Mutating a nanobody against an ABM domain-containing protein from Enterobacterales

Target: MSDKPILIIASMIAKPGKGDELYEVLQRCVPPSRLEQGNVHYDLYRSVENSDSFLFHETWKNAAAVDLHEAQPHFLTLLKEAGPLLAEAPLINKI

Starting nanobody, numbered sequentially: DVQLVESGGGLVQPGGSLRLSCAASESILAGKVMAWYRQGPGEQRELVAVISSNGRTVYADSVKGRFTISRDNAKNMVYLLMSNLRPEDTAVYYCNRGWEEPWGQGTQVTVSS

Folding the sequences together gives this model.
């Protein structure tokens, strides 16, 4: 009942000229996230029209899976390394 | 409603210490990563420290060894113990869950001689 899948759309915009650096930080989080038992998919997209604009499209089995993801070293490293490269706070929607 | 209330800031001399507190609603804190951020004059908010739901911590290089983040899940509190403060630590400090809206009003820390 409380085991509903969670869809996450996370939008991020790099500081001008930092798009490639942000890409490298973000893409390193993809393989370990996909290995988590609760992950359904974990996809990184980069905007064709704005190479500084990125989107994570993720589905997790349930809220507990999201909580476990946020406790992982690869997630914490993402927070530390991406923050200085961002032009603004990420926009995160959980559905 | 999501509610984050930062407190414990103030004016302190270089080398001094402060402990910041963050009161968070149960829904924010339970099972969630929490972090402290700061924003100096004319600057963007930057990550200071993060603590996972199971207590794993990561710090910005500029504060490592001087600041300690901790949490008390039973009291829905997150703390930042700041030691050996420097003028460059002057900022408004915010606690938050991974850059998510909404942000609290923050608490001002001013380090000056």
């Amino acid at each position: 009942m409380s085991d509903k899948p969670i869809l996450i759309i996370a939008s991020m915009i790099a500081k001008p000229g930092k798009g490639d650096e942000l890409y490298e930080v973000l893409q390193r989080c993809v393989p370990p996230s996909r290995l988590e038992q609760g992950n359904v998919h974990y996809d990184l997209y980069r905007s064709v029209e704005n190479s500084d604009s990125f989107l994570f499209h993720e589905t997790w089995k349930n809220a507990a899976a999201v909580d476990l993801h946020e406790a992982q070293p690869h997630f914490l490293t993402l927070l530390k390394e991406a923050g200085p490269l961002l032009a603004e706070a990420p926009l995160i929607n959980k559905i | 409603d999501v509610q984050l209330v930062e407190s414990g800031g103030g004016l302190v001399q270089p080398g001094g210490s402060l402990r910041l507190s963050c009161a968070a609603s149960e829904s924010i804190l339970a099972g969630k990563v929490m972090a402290w951020y700061r924003q100096g004059p004319g600057e963007q908010r930057e990550l200071v420290a993060v603590i996972s739901s199971n207590g794993r911590t990561v710090y910005a290089d500029s504060v490592k060894g001087r600041f300690t983040i901790s949490r008390d899940n039973a009291k829905n509190m997150v703390y930042l113990l700041m030691s050996n403060l420097r003028p460059e630590d002057t900022a408004v400090y915010y606690c938050n869950r991974g850059w998510e809206e909404p942000w609290g009003q923050g608490t001002q820390v001013t380090v000056s001689s």

All structures and outcomes here are model predictions, not measurements, and real binding may differ.

1. The binder was mutated K to G at position 32 (CDR1) and W to Y at 99 (CDR3). K32 had formed a salt bridge with target D67, and W99 had rested against target A89 and P90. Predicted binding was greatly reduced. No reliable complex emerged, possibly because a charge pair and some aromatic surface were removed together.

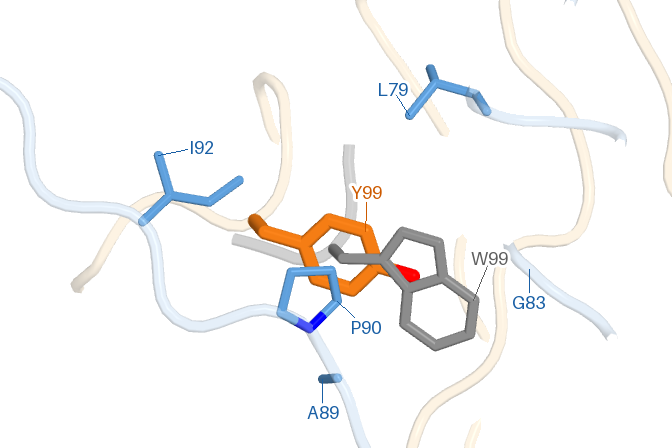
W to Y at 99 near target A89 and P90, with old side chains gray, new ones orange and target residues blue. These views use one predicted model apiece and draw its polar contacts as dashes; the text goes by what most predictions agree on, which may be fewer bonds.

2. CDR2 received S to D at position 53, N to S at 54 and R to L at 56. S53 and N54 had grazed target A71, while R56 had hydrogen-bonded to its backbone and contacted target P73 and L76. The variant was a far poorer predicted binder. Its placement was uncertain; repulsion between D53 and target D67 may have contributed.

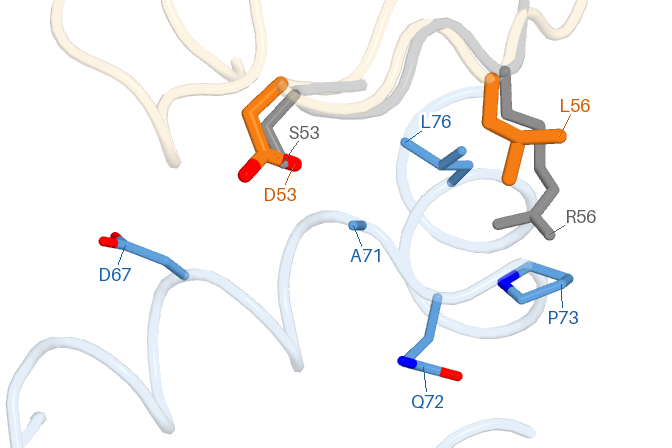
R to L at 56 and S to D at 53, with target D67, A71 and P73.

3. This trial combined S to N at position 53, Y to D at 59 and W to Y at 99. S53 and Y59 had brushed target A71 and K80, respectively, and W99 had met A89 and P90. It underperformed in silico. N53 gained a hydrogen bond to the target's D67 backbone and the other contacts persisted, leaving the loss unexplained.

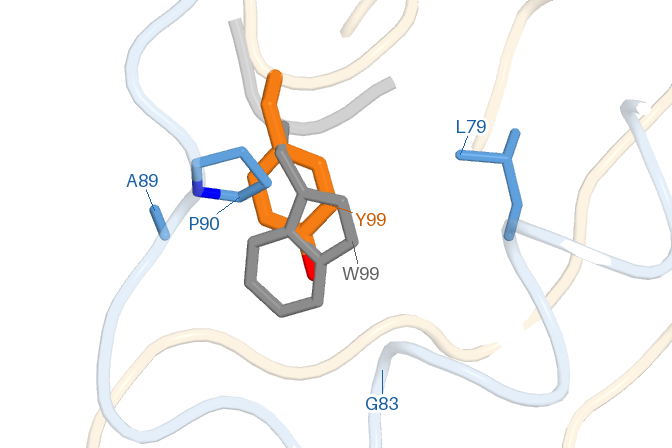
W to Y at 99, with target L79, A89 and P90.

4. CDR1 was mutated L to I at position 29 and V to A at 33. L29 had lacked stable target contact, and V33 had leaned on target E70. A large predicted loss followed. With no dependable binding geometry, the cause was unclear.

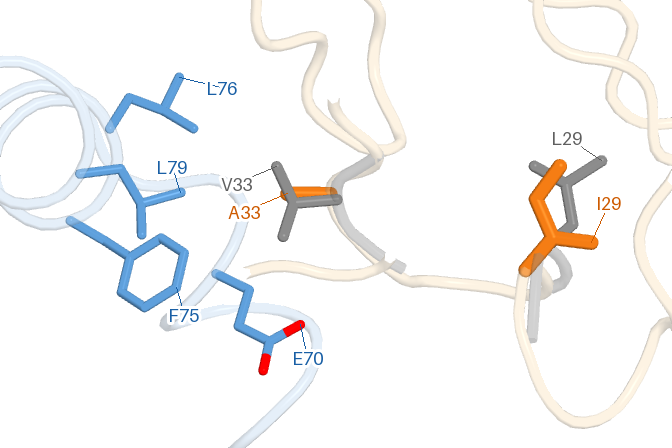
V to A at 33 and L to I at 29, with target E70 and F75.

5. The mutations were R to W at position 56 and W to T at 99. R56 had engaged target A71, P73 and L76, and W99 had covered A89 and P90. The pair was predicted to be severely damaging. The complex could not be modelled reliably, perhaps because threonine offers much less nonpolar surface than tryptophan.

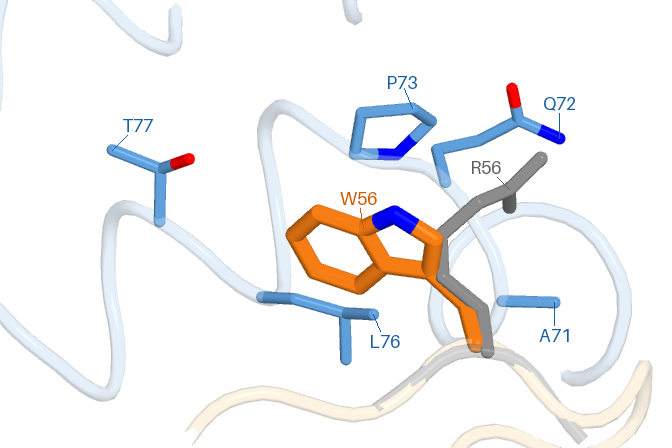
R to W at 56, overlaid on the parent's pose, with target A71, P73 and L76.

6. The binder received M to I at position 34 and G to P at 98. M34 had made no lasting target contact, and G98 had skimmed target I92. The result was a far better predicted binder and became the parent. P98 met target L79, while W99 left A89 and gained M12, L79 and I92. Proline may have stiffened CDR3 and seated the tryptophan among hydrophobic residues, though I34 could also have helped.

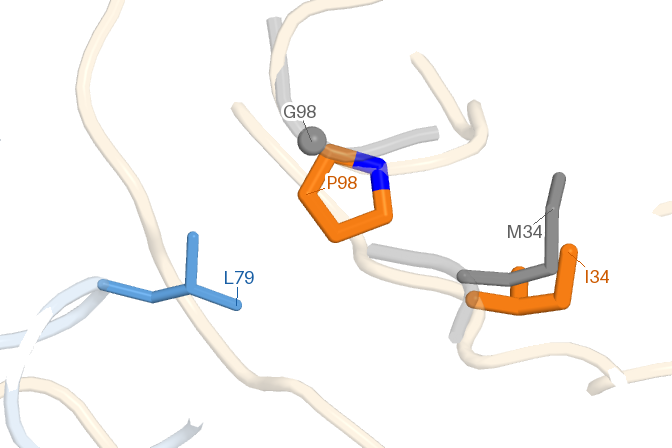
G to P at 98 and M to I at 34, with target L79.

7. This trial made S to K at position 53, V to F at 58 and Y to V at 59. V58 had lain against target L76 and K80, while S53 and Y59 had only grazed A71 and K80. Predicted binding was sharply reduced. No convincing pose remained; phenylalanine may have been too bulky against the target helix.

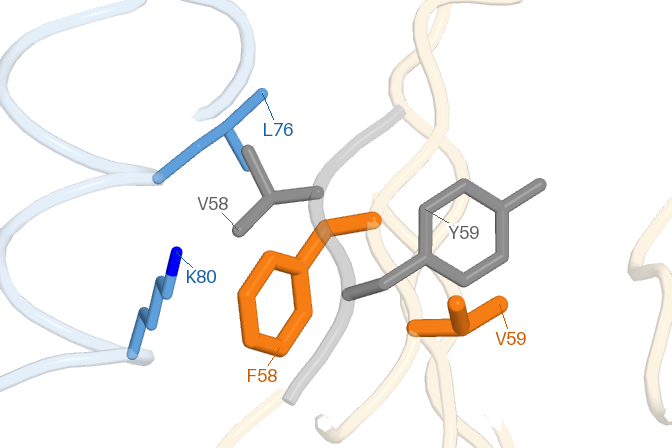
V to F at 58 and Y to V at 59, with target L76 and K80.

8. The mutations were G to A at position 31 and S to L at 52. G31 had brushed target D67, and S52 had sat against A71 and L76. The variant underperformed badly in silico. Its position on the target was unresolved, possibly because leucine crowded a space suited to serine.

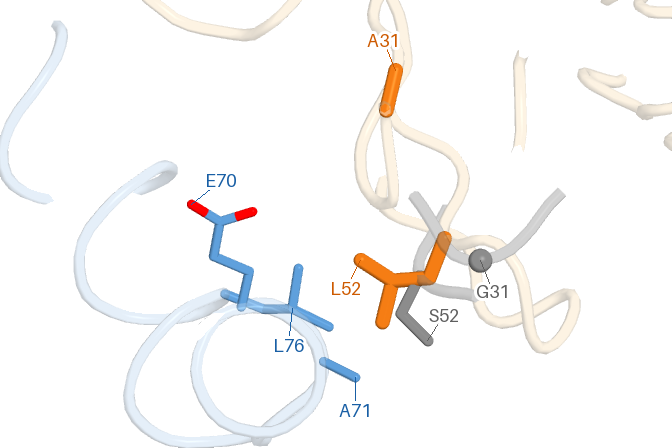
S to L at 52 and G to A at 31, with target A71 and L76.

9. The binder was mutated V to I at position 33, R to Y at 56 and R to K at 97. V33 had contacted target E70, R56 had engaged the A71 backbone and P73, and R97 had paired with E70 near K94. Predicted binding was essentially unchanged, and the parent was kept. I33 added target F75 and L76, Y56 lay against P73 and L76, and K97 preserved the salt bridge. Extra packing may have offset the lost backbone hydrogen bond.

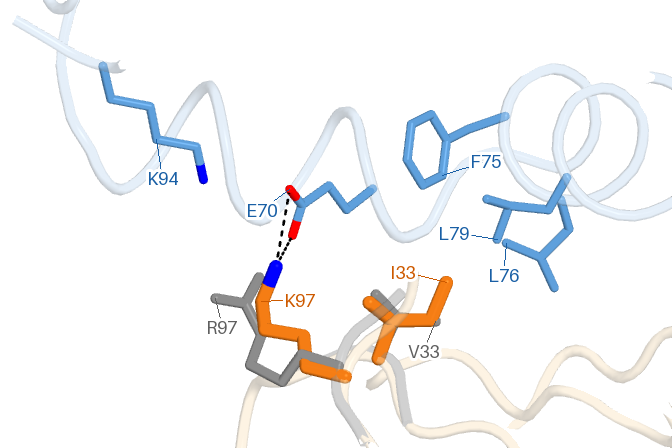
V to I at 33 and R to K at 97, with target E70, F75 and L76.

10. Next came K to H at position 32 and S to T at 52. K32 had paired with target D67, and S52 had touched A71 and L76. The predicted loss was large. No trustworthy complex formed. Mostly neutral histidine would replace lysine's charge poorly, and threonine's branch may have fitted badly.

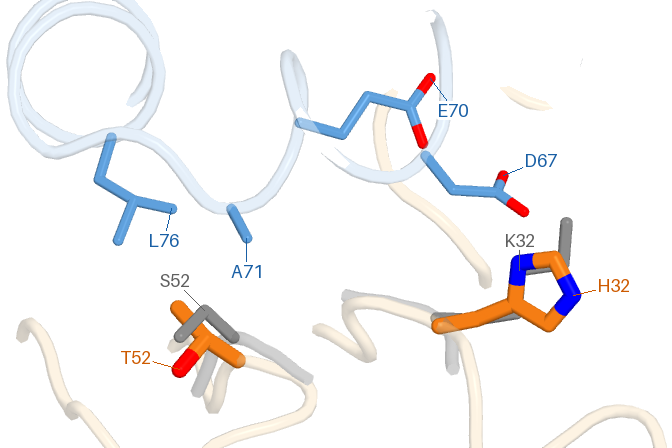
S to T at 52 and K to H at 32, with target D67, A71 and L76.

11. This trial combined V to A at position 33, G to L at 55 and E to R at 100. V33 had contacted target E70, G55 had no steady partner, and E100 had paired with target K94. Predicted binding was improved, giving a new parent. R100 formed a salt bridge with E70, which plausibly outweighed repulsion from K94. A33 only grazed E70, and L55 stayed free. Binder V50, P98 and W99 gained target L79, F75 and A82, respectively, while S52 lost L76.

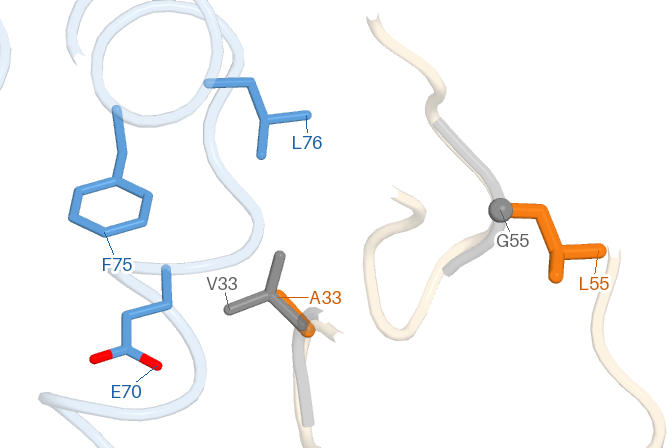
V to A at 33 and G to L at 55, with target E70, F75 and L76.

12. The mutations were A to S at position 30, I to M at 34 and L to D at 55, all at sites without stable target contact. The variant was a poorer predicted binder. The new residues made none either, but binder P98 lost target F75 and L47 lost K80, while S52 regained L76. The effect was probably indirect, through loop shape.

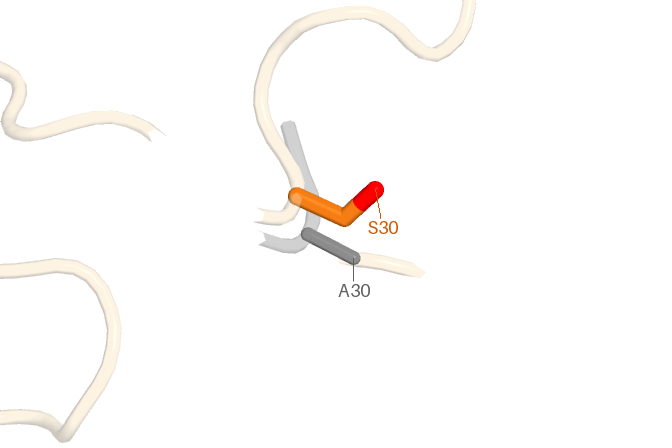
A to S at 30, with no target residue close enough to draw.

13. CDR1 received I to S at position 28 and L to I at 29; neither residue had steadily touched the target. The variant outperformed the parent in silico and replaced it. Both sites stayed out of contact and binder K32 packed less against target D67, so contacts did not explain the gain. The design now held both mutations from trial 4, suggesting that their effect depended on context.

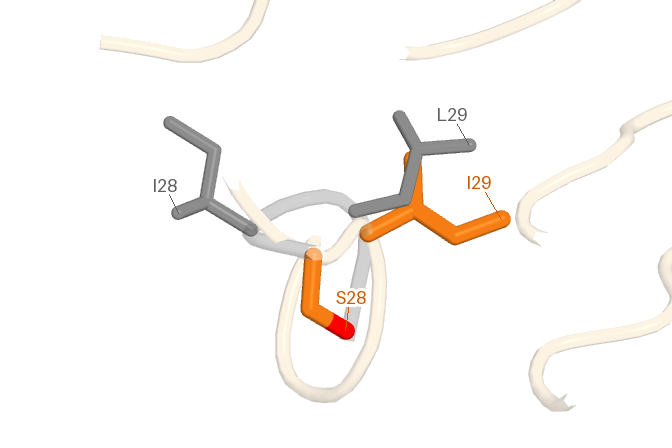
I to S at 28 and L to I at 29, with no target residue within drawing range.

14. The binder was mutated S to V at position 52 and R to E at 97. S52 had touched target A71, and R97 had formed salt bridges with D67 and E70. This was predicted to be highly damaging. V52 added target L76 and W99 reached F75, but E97 found no partner and A33 lost E70. Placing an acid near the target's acids was the likely problem.

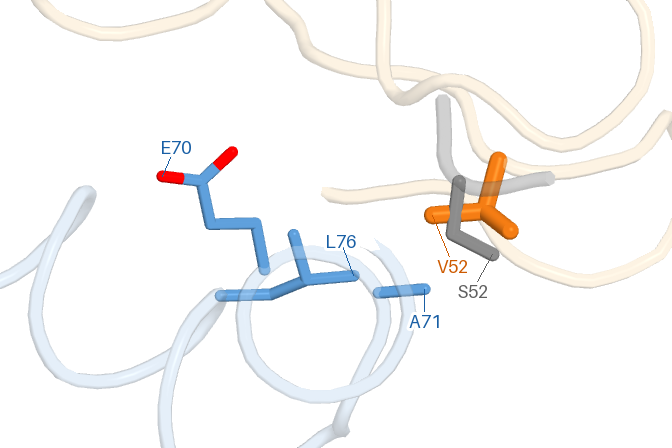
S to V at 52, with target E70, A71 and L76.

15. CDR3 received R to F at position 97, P to T at 98 and R to V at 100. R97 had paired with target D67 and E70, R100 with E70, and P98 had contacted F75 and L79. A large predicted loss resulted. T98 kept proline's contacts, but F97 and V100 made no stable ones, pointing to the missing salt bridges.

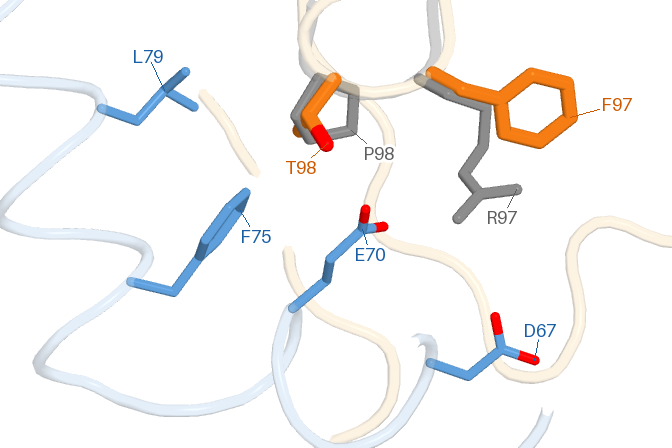
P to T at 98 and R to F at 97, with target D67, E70, F75 and L79.

16. This trial made V to I at position 50 and R to M at 56. V50 had contacted target L76 and L79, and R56 had engaged P73, L76 and the A71 backbone. Predicted binding was reduced. The nonpolar contacts survived, but the hydrogen bond disappeared, perhaps without the compensation available in trial 9.

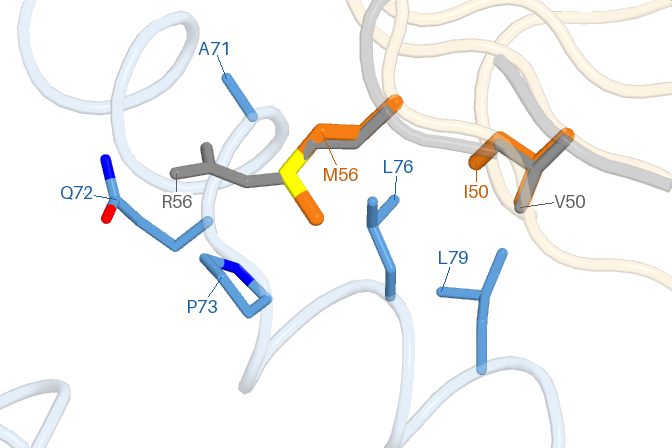
R to M at 56 and V to I at 50, with target A71, P73, L76 and L79.

17. The mutations were G to N at position 31 and R to N at 97. G31 had skimmed target D67, and R97 had paired with D67 and E70. The variant underperformed in silico. Binder N31 and K32 settled against D67, but apparently could not make up for the salt bridges that neutral N97 lacked.

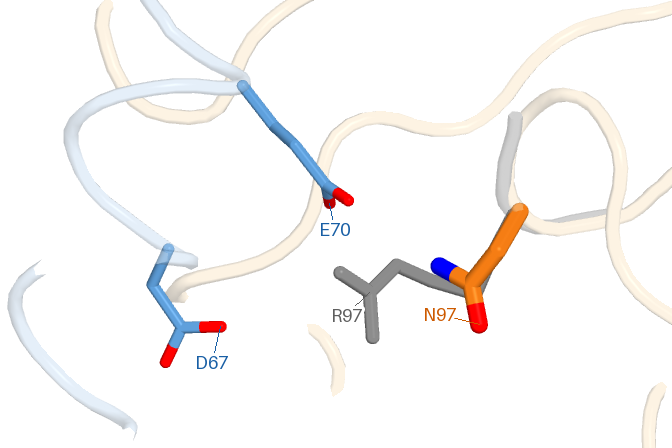
R to N at 97, with target D67 and E70.

The best design came from trial 13 and carried the mutations of trials 6, 11 and 13. It was a far better predicted binder than the start, with a confidently modelled interface.

Final sequence: DVQLVESGGGLVQPGGSLRLSCAASESSIAGKAIAWYRQGPGEQRELVAVISSNLRTVYADSVKGRFTISRDNAKNMVYLLMSNLRPEDTAVYYCNRPWREPWGQGTQVTVSS

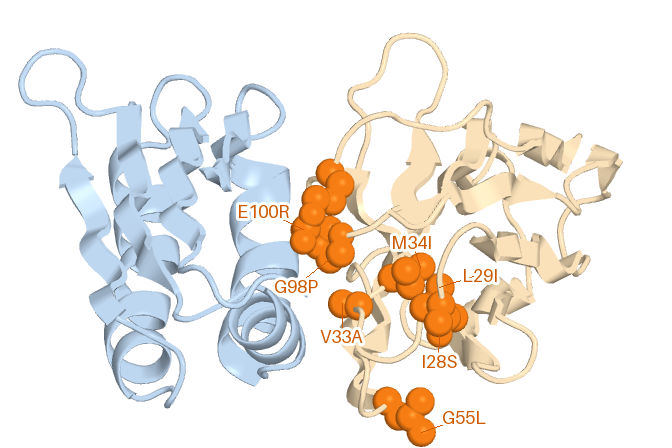
The final complex, with the target pale blue, the binder pale orange and side chains differing from the start as orange spheres.

The predictions favored positive charge at binder positions 32, 97 and 100, facing target D67 and E70. They also favored nonpolar cover for the target's hydrophobic face: P98 on F75 and L79, W99 on M12, L78, L79 and P90, and L47, V50 and V58 along the L76 to K80 stretch. Binder R56 and Q44 supplied hydrogen bonds to the target backbone, and D61 paired with target K80.

Predicted losses accompanied neutral or acidic residues at 97, replacement of K32, anything larger than serine at 52, smaller residues at 99 and phenylalanine at 58. These are best avoided, although every mutation was tested alongside others and its individual effect remains an inference.